# Fitting a three-helix minibinder to a TIGR00725 family protein

How do you cover a greasy protein surface while satisfying the polar groups scattered across it? That is the problem posed by our target, a bacterial TIGR00725 family protein. Its site mixes hydrocarbon side chains on helices and strands with charged residues and exposed loop backbone, and any polar group stripped of water needs a new partner.

The target sequence: MGRGVIFLPKFIVGVMGGGENVSAETVQTAYRLGKMIAQKGWVLLCGGRPAGVMEASARGAKDAGGLTVGILPDMDKGGASRYIDIAIATGMGDGRNYINALSSDIVVALPGRAGTVSEIALALKNGRKVILLAFDPGVVFDCYRDEGLLITADTPEEAIRLIEEFCPAR

Our starting binder, 74 residues long: SEEEFDEMERSVDRMFAMPKDEAAARFEKIIEALGGVLDEEGLAELRREAAEILDNADETKGDLYEVVRQARAQ

The two are predicted to dock like this:
Amino acid sequence: MGRGVIFLPKFIVGVMGGGENVSAETVQTAYRLGKMIAQKGWVLLCGGRPAGVMEASARGAKDAGGLTVGILPDMDKGGASRYIDIAIATGMGDGRNYINALSSDIVVALPGRAGTVSEIALALKNGRKVILLAFDPGVVFDCYRDEGLLITADTPEEAIRLIEEFCPAR
Amino acid sequence: SEEEFDEMERSVDRMFAMPKDEAAARFEKIIEALGGVLDEEGLAELRREAAEILDNADETKGDLYEVVRQARAQ
Repeated sequence: MGRGVIFLPKFIVGVMGGGENVSAETVQTAYRLGKMIAQKGWVLLCGGRPAGVMEASARGAKDAGGLTVGILPDMDKGGASRYIDIAIATGMGDGRNYINALSSDIVVALPGRAGTVSEIALALKNGRKVILLAFDPGVVFDCYRDEGLLITADTPEEAIRLIEEFCPAR
Repeated sequence: SEEEFDEMERSVDRMFAMPKDEAAARFEKIIEALGGVLDEEGLAELRREAAEILDNADETKGDLYEVVRQARAQ
């Protein structure tokens, strides 16, 4: 049983996706993804709220004993999911999306709405690789596919394999 | 749809709503808080990248709007 996160050049996977009205399938996919991230010893990072993809992926990671970090928009931590180990209150509103993108070594984005698509755009613009997991946002990001920053996966297992290909030695 | 594209633009606006000097101050506090997750190299890199994002914020905002404009043209 190690100490918290203070030792760790940990690999951080950012998870993005819908907060409300997400399908049961998306919830299940997010949960499985979070579990597998934790099983690989990677840190799960998300927006930290108890909603949709954020909640399900954090729950999956915690069920597998992983470490979860939530970057919250508010001035206090009161809105954090109970599955977040390290909750960071930013007070930046949606400006927190910079921190999410920059703190992630790679991003996995599940189905979401305009806010999720905007977060993906910010990550890509700042050179982060993004895996679209069972998510088709249309053609808006096709240029980033050509650059190799954007890749589609159909299952959590495929997403994990792609992450391993990009993960340097711990 | 046209409503989704309008919402994307509004989302971009919200991302850049905070004044740059205030955002810079908050980045410093957040980076300190991430000291429990990132090692010193990671914190230094995050600090450099945060400074670059703030310096380039107007250009980044414009680029994100252009992404939305191109998506509308489909």

Every structure and every effect on binding here comes from computation, and none from measurement. We make each mutant from the best design so far and compare it with that design.

## 1. Phenylalanine 16 to alanine

We begin in the binder's first helix with phenylalanine 16 to alanine, and predicted affinity decreases. The phenyl ring lies against the target's Tyr98, whereas the alanine mutant cannot be placed reliably. Lost aromatic packing is a plausible cause, and we keep Phe16.

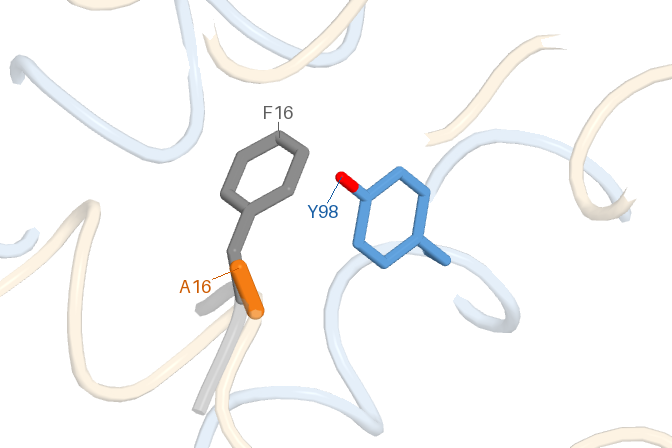
Phenylalanine 16 to alanine beside target Tyr98, with the old side chain gray, the new one orange and the target residue blue. Each close-up shows one of several predicted models, with close polar atoms joined by dashes; the description keeps to bonds found in a majority of the models.

## 2. Phenylalanine 27 to alanine, leucine 38 to methionine

This mutant pairs phenylalanine 27 to alanine, in the second helix, with leucine 38 to methionine, in the following loop. It is predicted to bind more tightly. Ala27 only grazes the target's Met92, Tyr98 and Ile99, which the ring covered, but binder Leu54 now meets Tyr98 as binder Phe16 leaves it. Met38 retains leucine's contact with target Ile12 and also reaches Ser103. We cannot divide the credit, and both substitutions go forward.

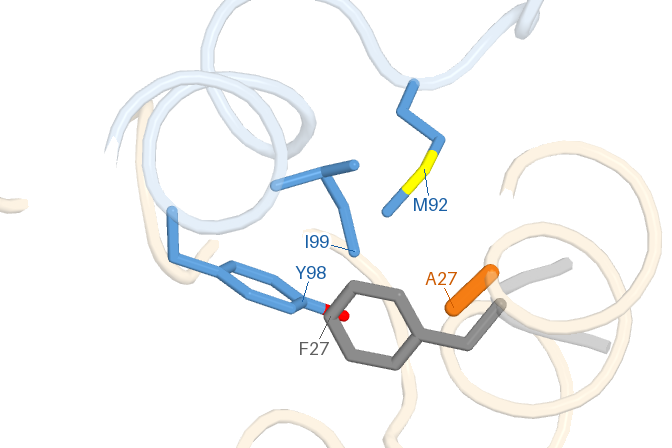
Phenylalanine 27 to alanine, with target Met92, Tyr98 and Ile99.

## 3. Arginine 26 to proline, aspartate 63 to threonine

With arginine 26 to proline in the second helix and aspartate 63 to threonine in the third, computed binding goes down sharply. Proline still touches target Met92 but gives up Met75, Gly91 and a hydrogen bond to the Thr90 backbone. Threonine touches target Lys125 without aspartate's salt bridge. Either loss could matter, as could proline's tendency to disrupt helices, so we take neither substitution.

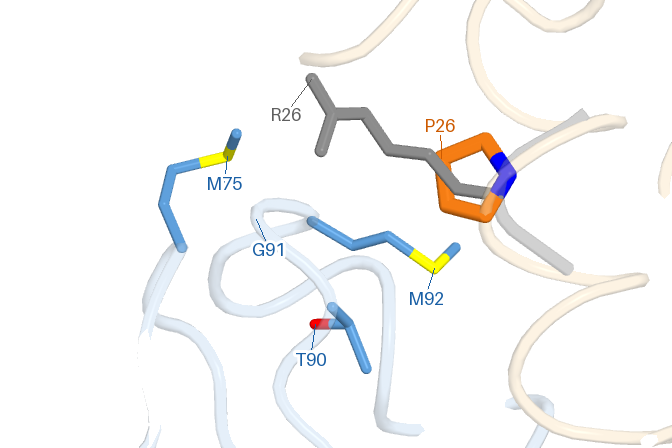
Arginine 26 to proline, with target Met75, Thr90, Gly91 and Met92.

## 4. Valine 37 to glutamate

Changing valine 37 to glutamate, at the end of the second helix, makes the modelled interaction much weaker. Valine rests on the target's strand residues Ile12 and Val43. The mutant yields no trustworthy complex, but burying a carboxylate against those hydrocarbons would probably be costly. Valine stays.

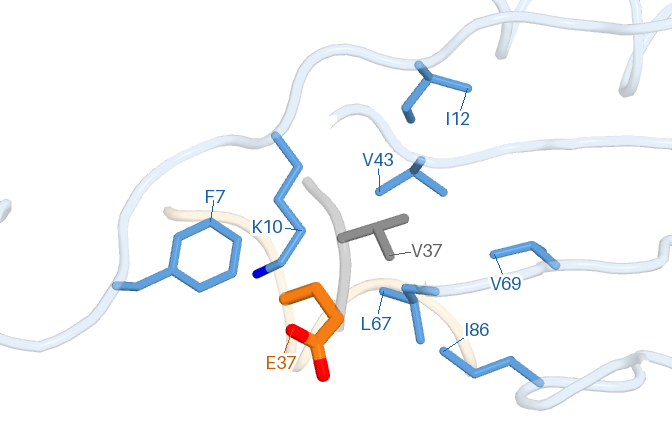
Valine 37 to glutamate, overlaid on the earlier design's pose near target Lys10, Ile12, Val43 and Val69.

## 5. Serine 11 to aspartate

Back in the first helix, serine 11 to aspartate ranks worse. Serine only brushes the target's Gly115 and Ser118, while aspartate brings a negative charge close to target Asp94. Repulsion is the likely explanation, and we retain serine.

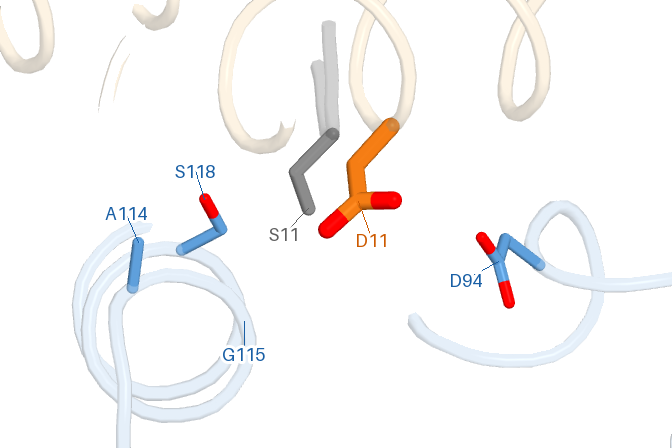
Serine 11 to aspartate, with target Asp94, Ala114, Gly115 and Ser118.

## 6. Alanine 71 to methionine

Now take alanine 71 to methionine, late in the third helix: predicted affinity increases greatly. Alanine reaches only target Val140, while methionine spans both Val140 and Val117, probably filling spare hydrophobic space. Hydrogen bonds also appear from binder Ser11 to target Asp94 and from binder Gln74 to the backbone of target Pro137. This becomes the best design so far.

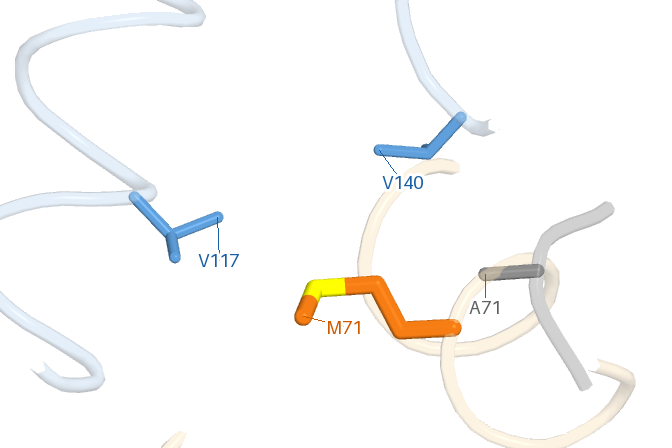
Alanine 71 to methionine, with target Val117 and Val140.

## 7. Leucine 64 to glutamine

In the same helix, leucine 64 to glutamine leaves computed binding essentially unchanged. Glutamine preserves the contact with target Leu122 and adds hydrogen bonds to the side chain and backbone of target Ser118. Those bonds may only repay the cost of taking an amide out of water. We stay with leucine.

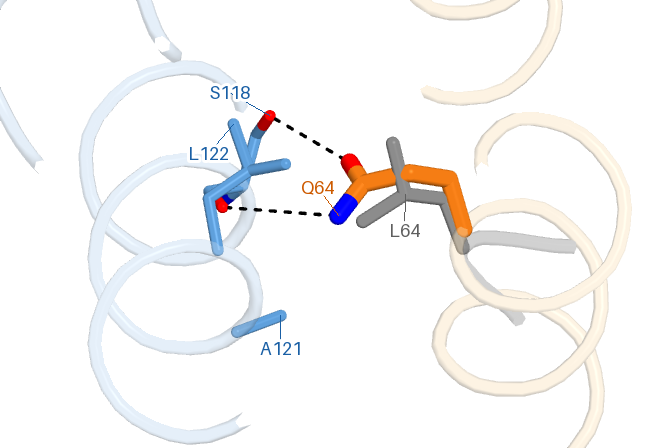
Leucine 64 to glutamine, with target Ser118, Ala121 and Leu122.

## 8. Methionine 15 to phenylalanine, valine 37 to glutamine

Combine methionine 15 to phenylalanine, in the first helix, with valine 37 to glutamine, and the mutant is predicted to bind far more weakly. Beforehand, Met15 lies against target Asp94, Gly95 and Leu122, and Val37 against target Lys10, Ile12 and Val43. Afterwards, the binder's placement is uncertain. The rigid ring may fit poorly, or the amide may not suit the greasy strands. We drop both.

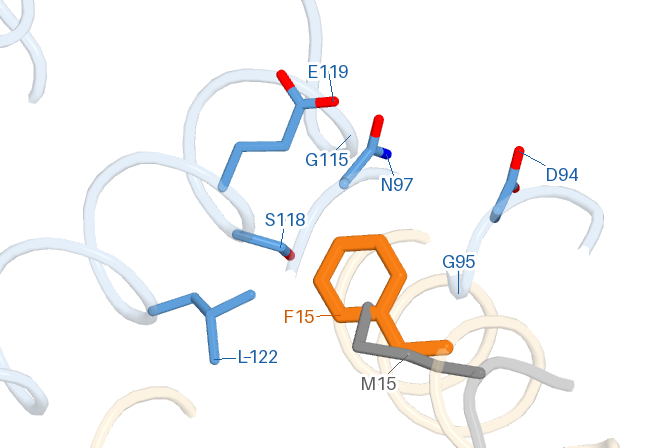
Methionine 15 to phenylalanine, with target residues including Asp94, Gly95, Ser118 and Leu122.

## 9. Methionine 8 to isoleucine

Methionine 8 to isoleucine, also in the first helix, ranks far worse. Yet isoleucine keeps target Ala114 and Val117 and adds Ser118, so the local contacts do not explain the result. Its branched shape may shift the binder, since the hydrogen bonds to target Asp94 and Pro137 disappear. Met8 remains.

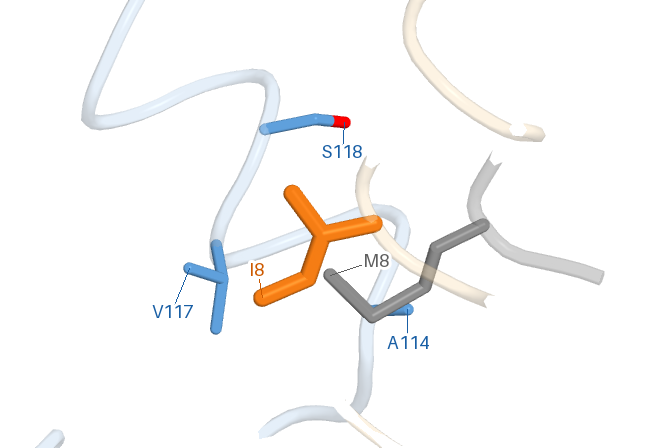
Methionine 8 to isoleucine, with target Ala114, Val117 and Ser118.

## 10. Methionine 15 to isoleucine

Two turns along, methionine 15 to isoleucine leaves predicted affinity about level. Isoleucine holds on to target Asp94 but loses Gly95 and Leu122. Meanwhile, binder Met18 picks up target Met92, which may compensate. With no clear gain, we keep Met15.

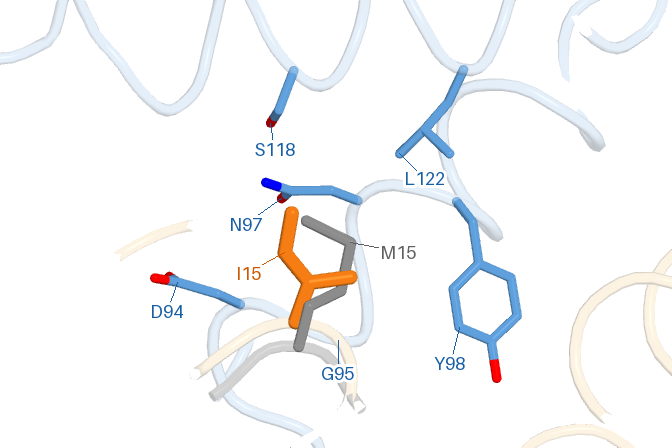
Methionine 15 to isoleucine, with target residues including Asp94, Gly95 and Leu122.

## 11. Leucine 34 to isoleucine

When we change leucine 34 to isoleucine in the second helix, the modelled interaction gets much weaker. Leucine sits against target Ile88, and the mutant has no dependable bound structure. These side chains are isomers, so shape is the likely issue: branching beside the backbone may disturb the packing or the helix. Leucine stays.

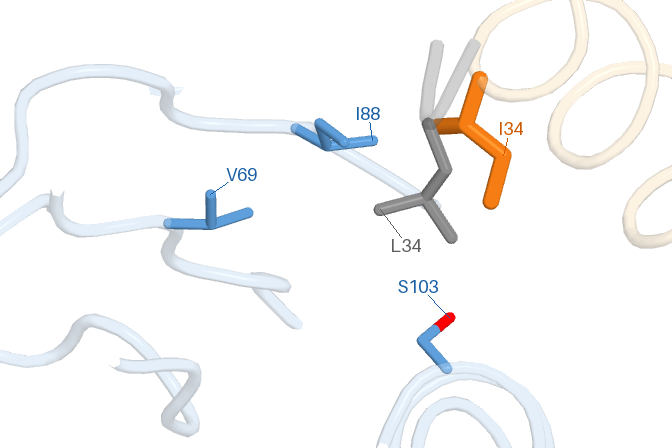
Leucine 34 to isoleucine, with target Val69, Ile88 and Ser103.

## 12. Valine 37 to glutamine, methionine 38 to leucine

Valine 37 to glutamine returns, now with methionine 38 to leucine, and computed binding goes down steeply. Gln37 leaves target Lys10, Ile12 and Val43 and merely skims Phe7. Leu38 makes no lasting contact, where methionine touched target Ile12 and Ser103. This corner of the binder appears to lift away, though we cannot blame either substitution alone. Neither is kept.

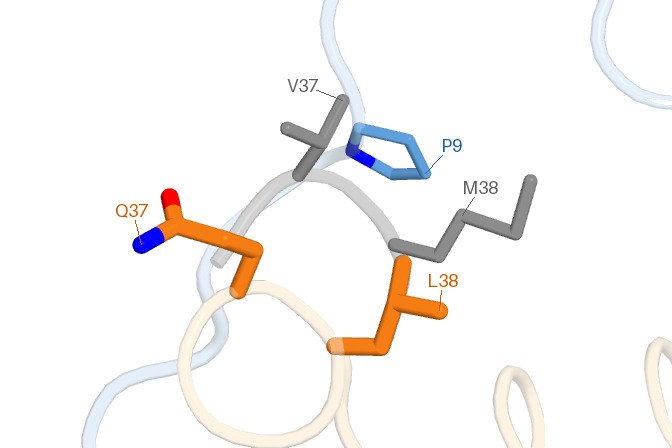
Valine 37 to glutamine and methionine 38 to leucine near target Pro9, with the old binder overlaid on the new pose.

## 13. Isoleucine 30 to alanine, methionine 38 to lysine

A mutant carrying isoleucine 30 to alanine, in the second helix, and methionine 38 to lysine ranks about the same. Ala30 largely withdraws from target Ile88, Thr90 and Ile99. Lysine's long chain covers target Ile12 and Ser103 as methionine did, and adds a hydrogen bond to the Ser103 backbone. The substitutions could each be neutral or could cancel, and we leave the pair behind.

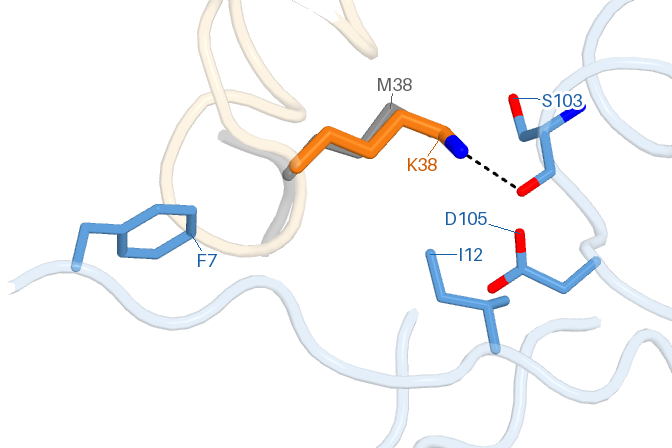
Methionine 38 to lysine, with target Phe7, Ile12, Ser103 and Asp105.

## 14. Methionine 38 to arginine, aspartate 39 to isoleucine

With methionine 38 to arginine and its loop neighbor aspartate 39 to isoleucine, predicted affinity decreases greatly. Met38 touches target Ile12 and Ser103, and Asp39 touches target Phe7 and Pro9. The mutant's position is too uncertain to tell us whether arginine's bulky charged group or an altered loop is responsible. We keep the loop as it is.

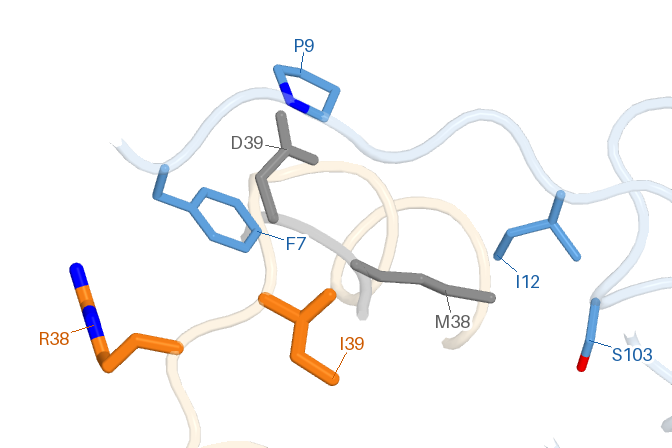
Methionine 38 to arginine and aspartate 39 to isoleucine, overlaid on the earlier design's pose beside target Phe7, Pro9, Ile12 and Ser103.

## 15. Glutamine 74 to leucine

At the binder's C terminus, glutamine 74 to leucine is predicted to bind much more weakly. Glutamine lies on target Gly138 and hydrogen-bonds to the backbone of Pro137, Val139 and Val140. Leucine offers only packing against Val139, apparently a poor exchange for those polar bonds. Gln74 stays.

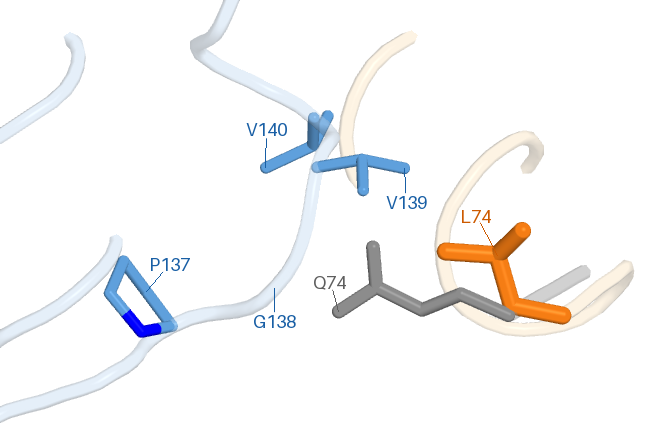
Glutamine 74 to leucine, with target Pro137, Gly138, Val139 and Val140.

## 16. Isoleucine 30 to alanine

Here is isoleucine 30 to alanine on its own, and the modelled interaction gets stronger. Contact with target Ile88, Thr90 and Ile99 becomes faint, and binder Arg26 loses its hydrogen bond to Thr90, while binder Ala27 gains target Met92. A smaller side chain may let the helix settle, although the contacts do not establish that. The result also suggests that Lys38 offset this benefit in mutant 13. We carry Ala30 forward.

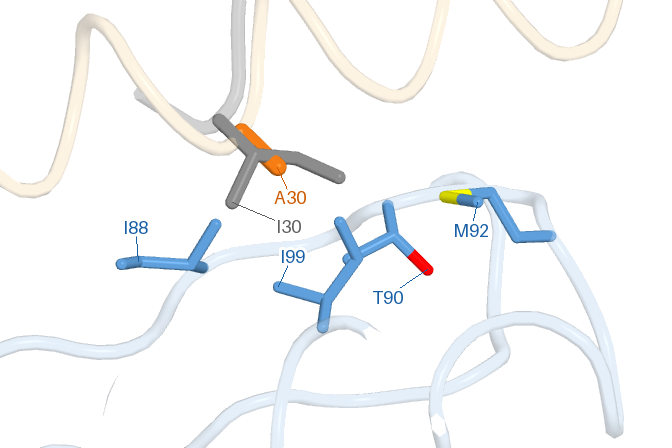
Isoleucine 30 to alanine, with target Ile88, Thr90, Met92 and Ile99.

## 17. Valine 37 to methionine

After valine 37 to methionine, computed binding holds roughly steady. Methionine trades target Ile12 and Val43 for Val69 and stays against Lys10, adding a backbone-to-backbone hydrogen bond there. Binder Met38 loses target Ile12. The patch seems to tolerate another nonpolar shape, but we retain valine.

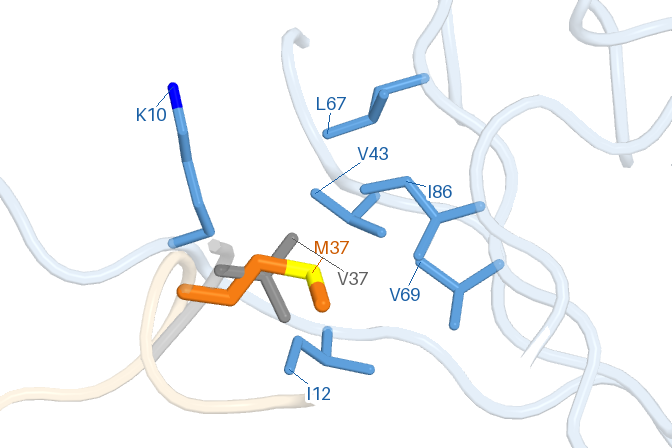
Valine 37 to methionine, with target residues including Lys10, Ile12, Val43 and Val69.

## 18. Glutamine 74 to leucine, with alanine at 30

Repeating glutamine 74 to leucine in the Ala30 binder gives a mutant that ranks worse. Again, hydrogen bonds to the backbone of target Pro137, Val139 and Val140 give way to simple contact with Val139. That supports a preference for a polar partner here, and glutamine remains.

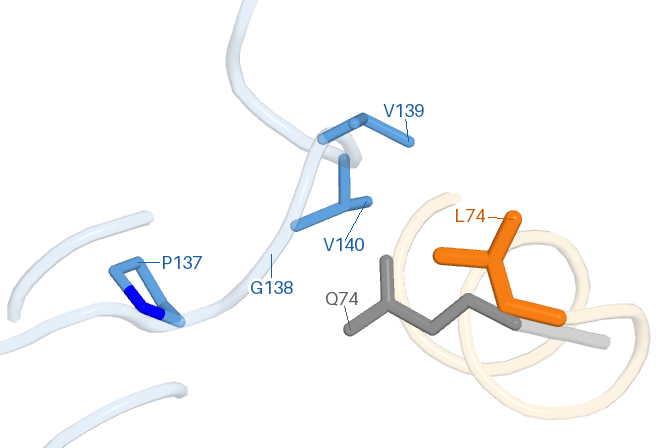
Glutamine 74 to leucine in the Ala30 binder, beside target Pro137 through Val140.

## What this target wants from a binder

The best design overall is mutant 16, which ranks far better than the start. It carries phenylalanine 27 to alanine, isoleucine 30 to alanine, leucine 38 to methionine and alanine 71 to methionine.

Its sequence: SEEEFDEMERSVDRMFAMPKDEAAARAEKAIEALGGVMDEEGLAELRREAAEILDNADETKGDLYEVVRQMRAQ

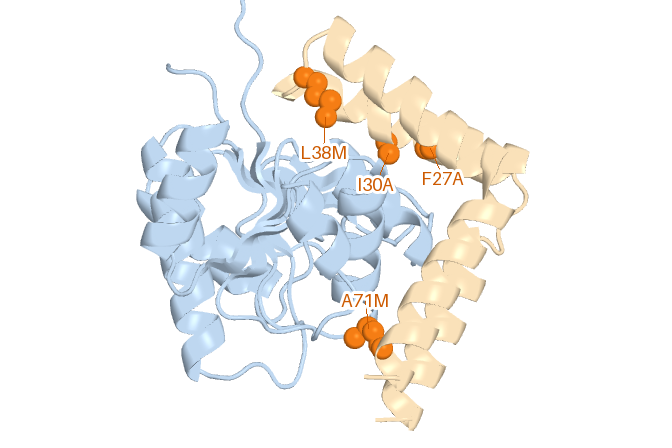
The whole final complex, with the target pale blue, the binder pale orange and the side chains that differ from the start as orange spheres.

The predictions favor nonpolar side chains of particular shapes: methionines at binder positions 8 and 71 around target Val117, leucine at 34 against target Ile88, and valine or methionine at 37 on the target's strands. They prefer a small residue at binder position 30, and support Ala27 and Met38 as a pair. Binder positions 15 and 64 are more forgiving, accepting isoleucine and glutamine respectively.

Among polar contacts, they favor binder Gln74 against the target's loop backbone and a neutral Ser11 near target Asp94. The best model also has salt bridges from binder Glu4, Arg14, Glu49 and Asp63 to target Arg113, Asp94, Arg128 and Lys125 respectively, though none is tested alone.

For predicted affinity, avoid a negative charge at binder positions 11 and 37, isoleucine at 8 and 34, and leucine at 74. Be cautious, too, about removing the ring at 16, and about proline at 26 or glutamine at 37, which appear only in double mutants that rank far worse.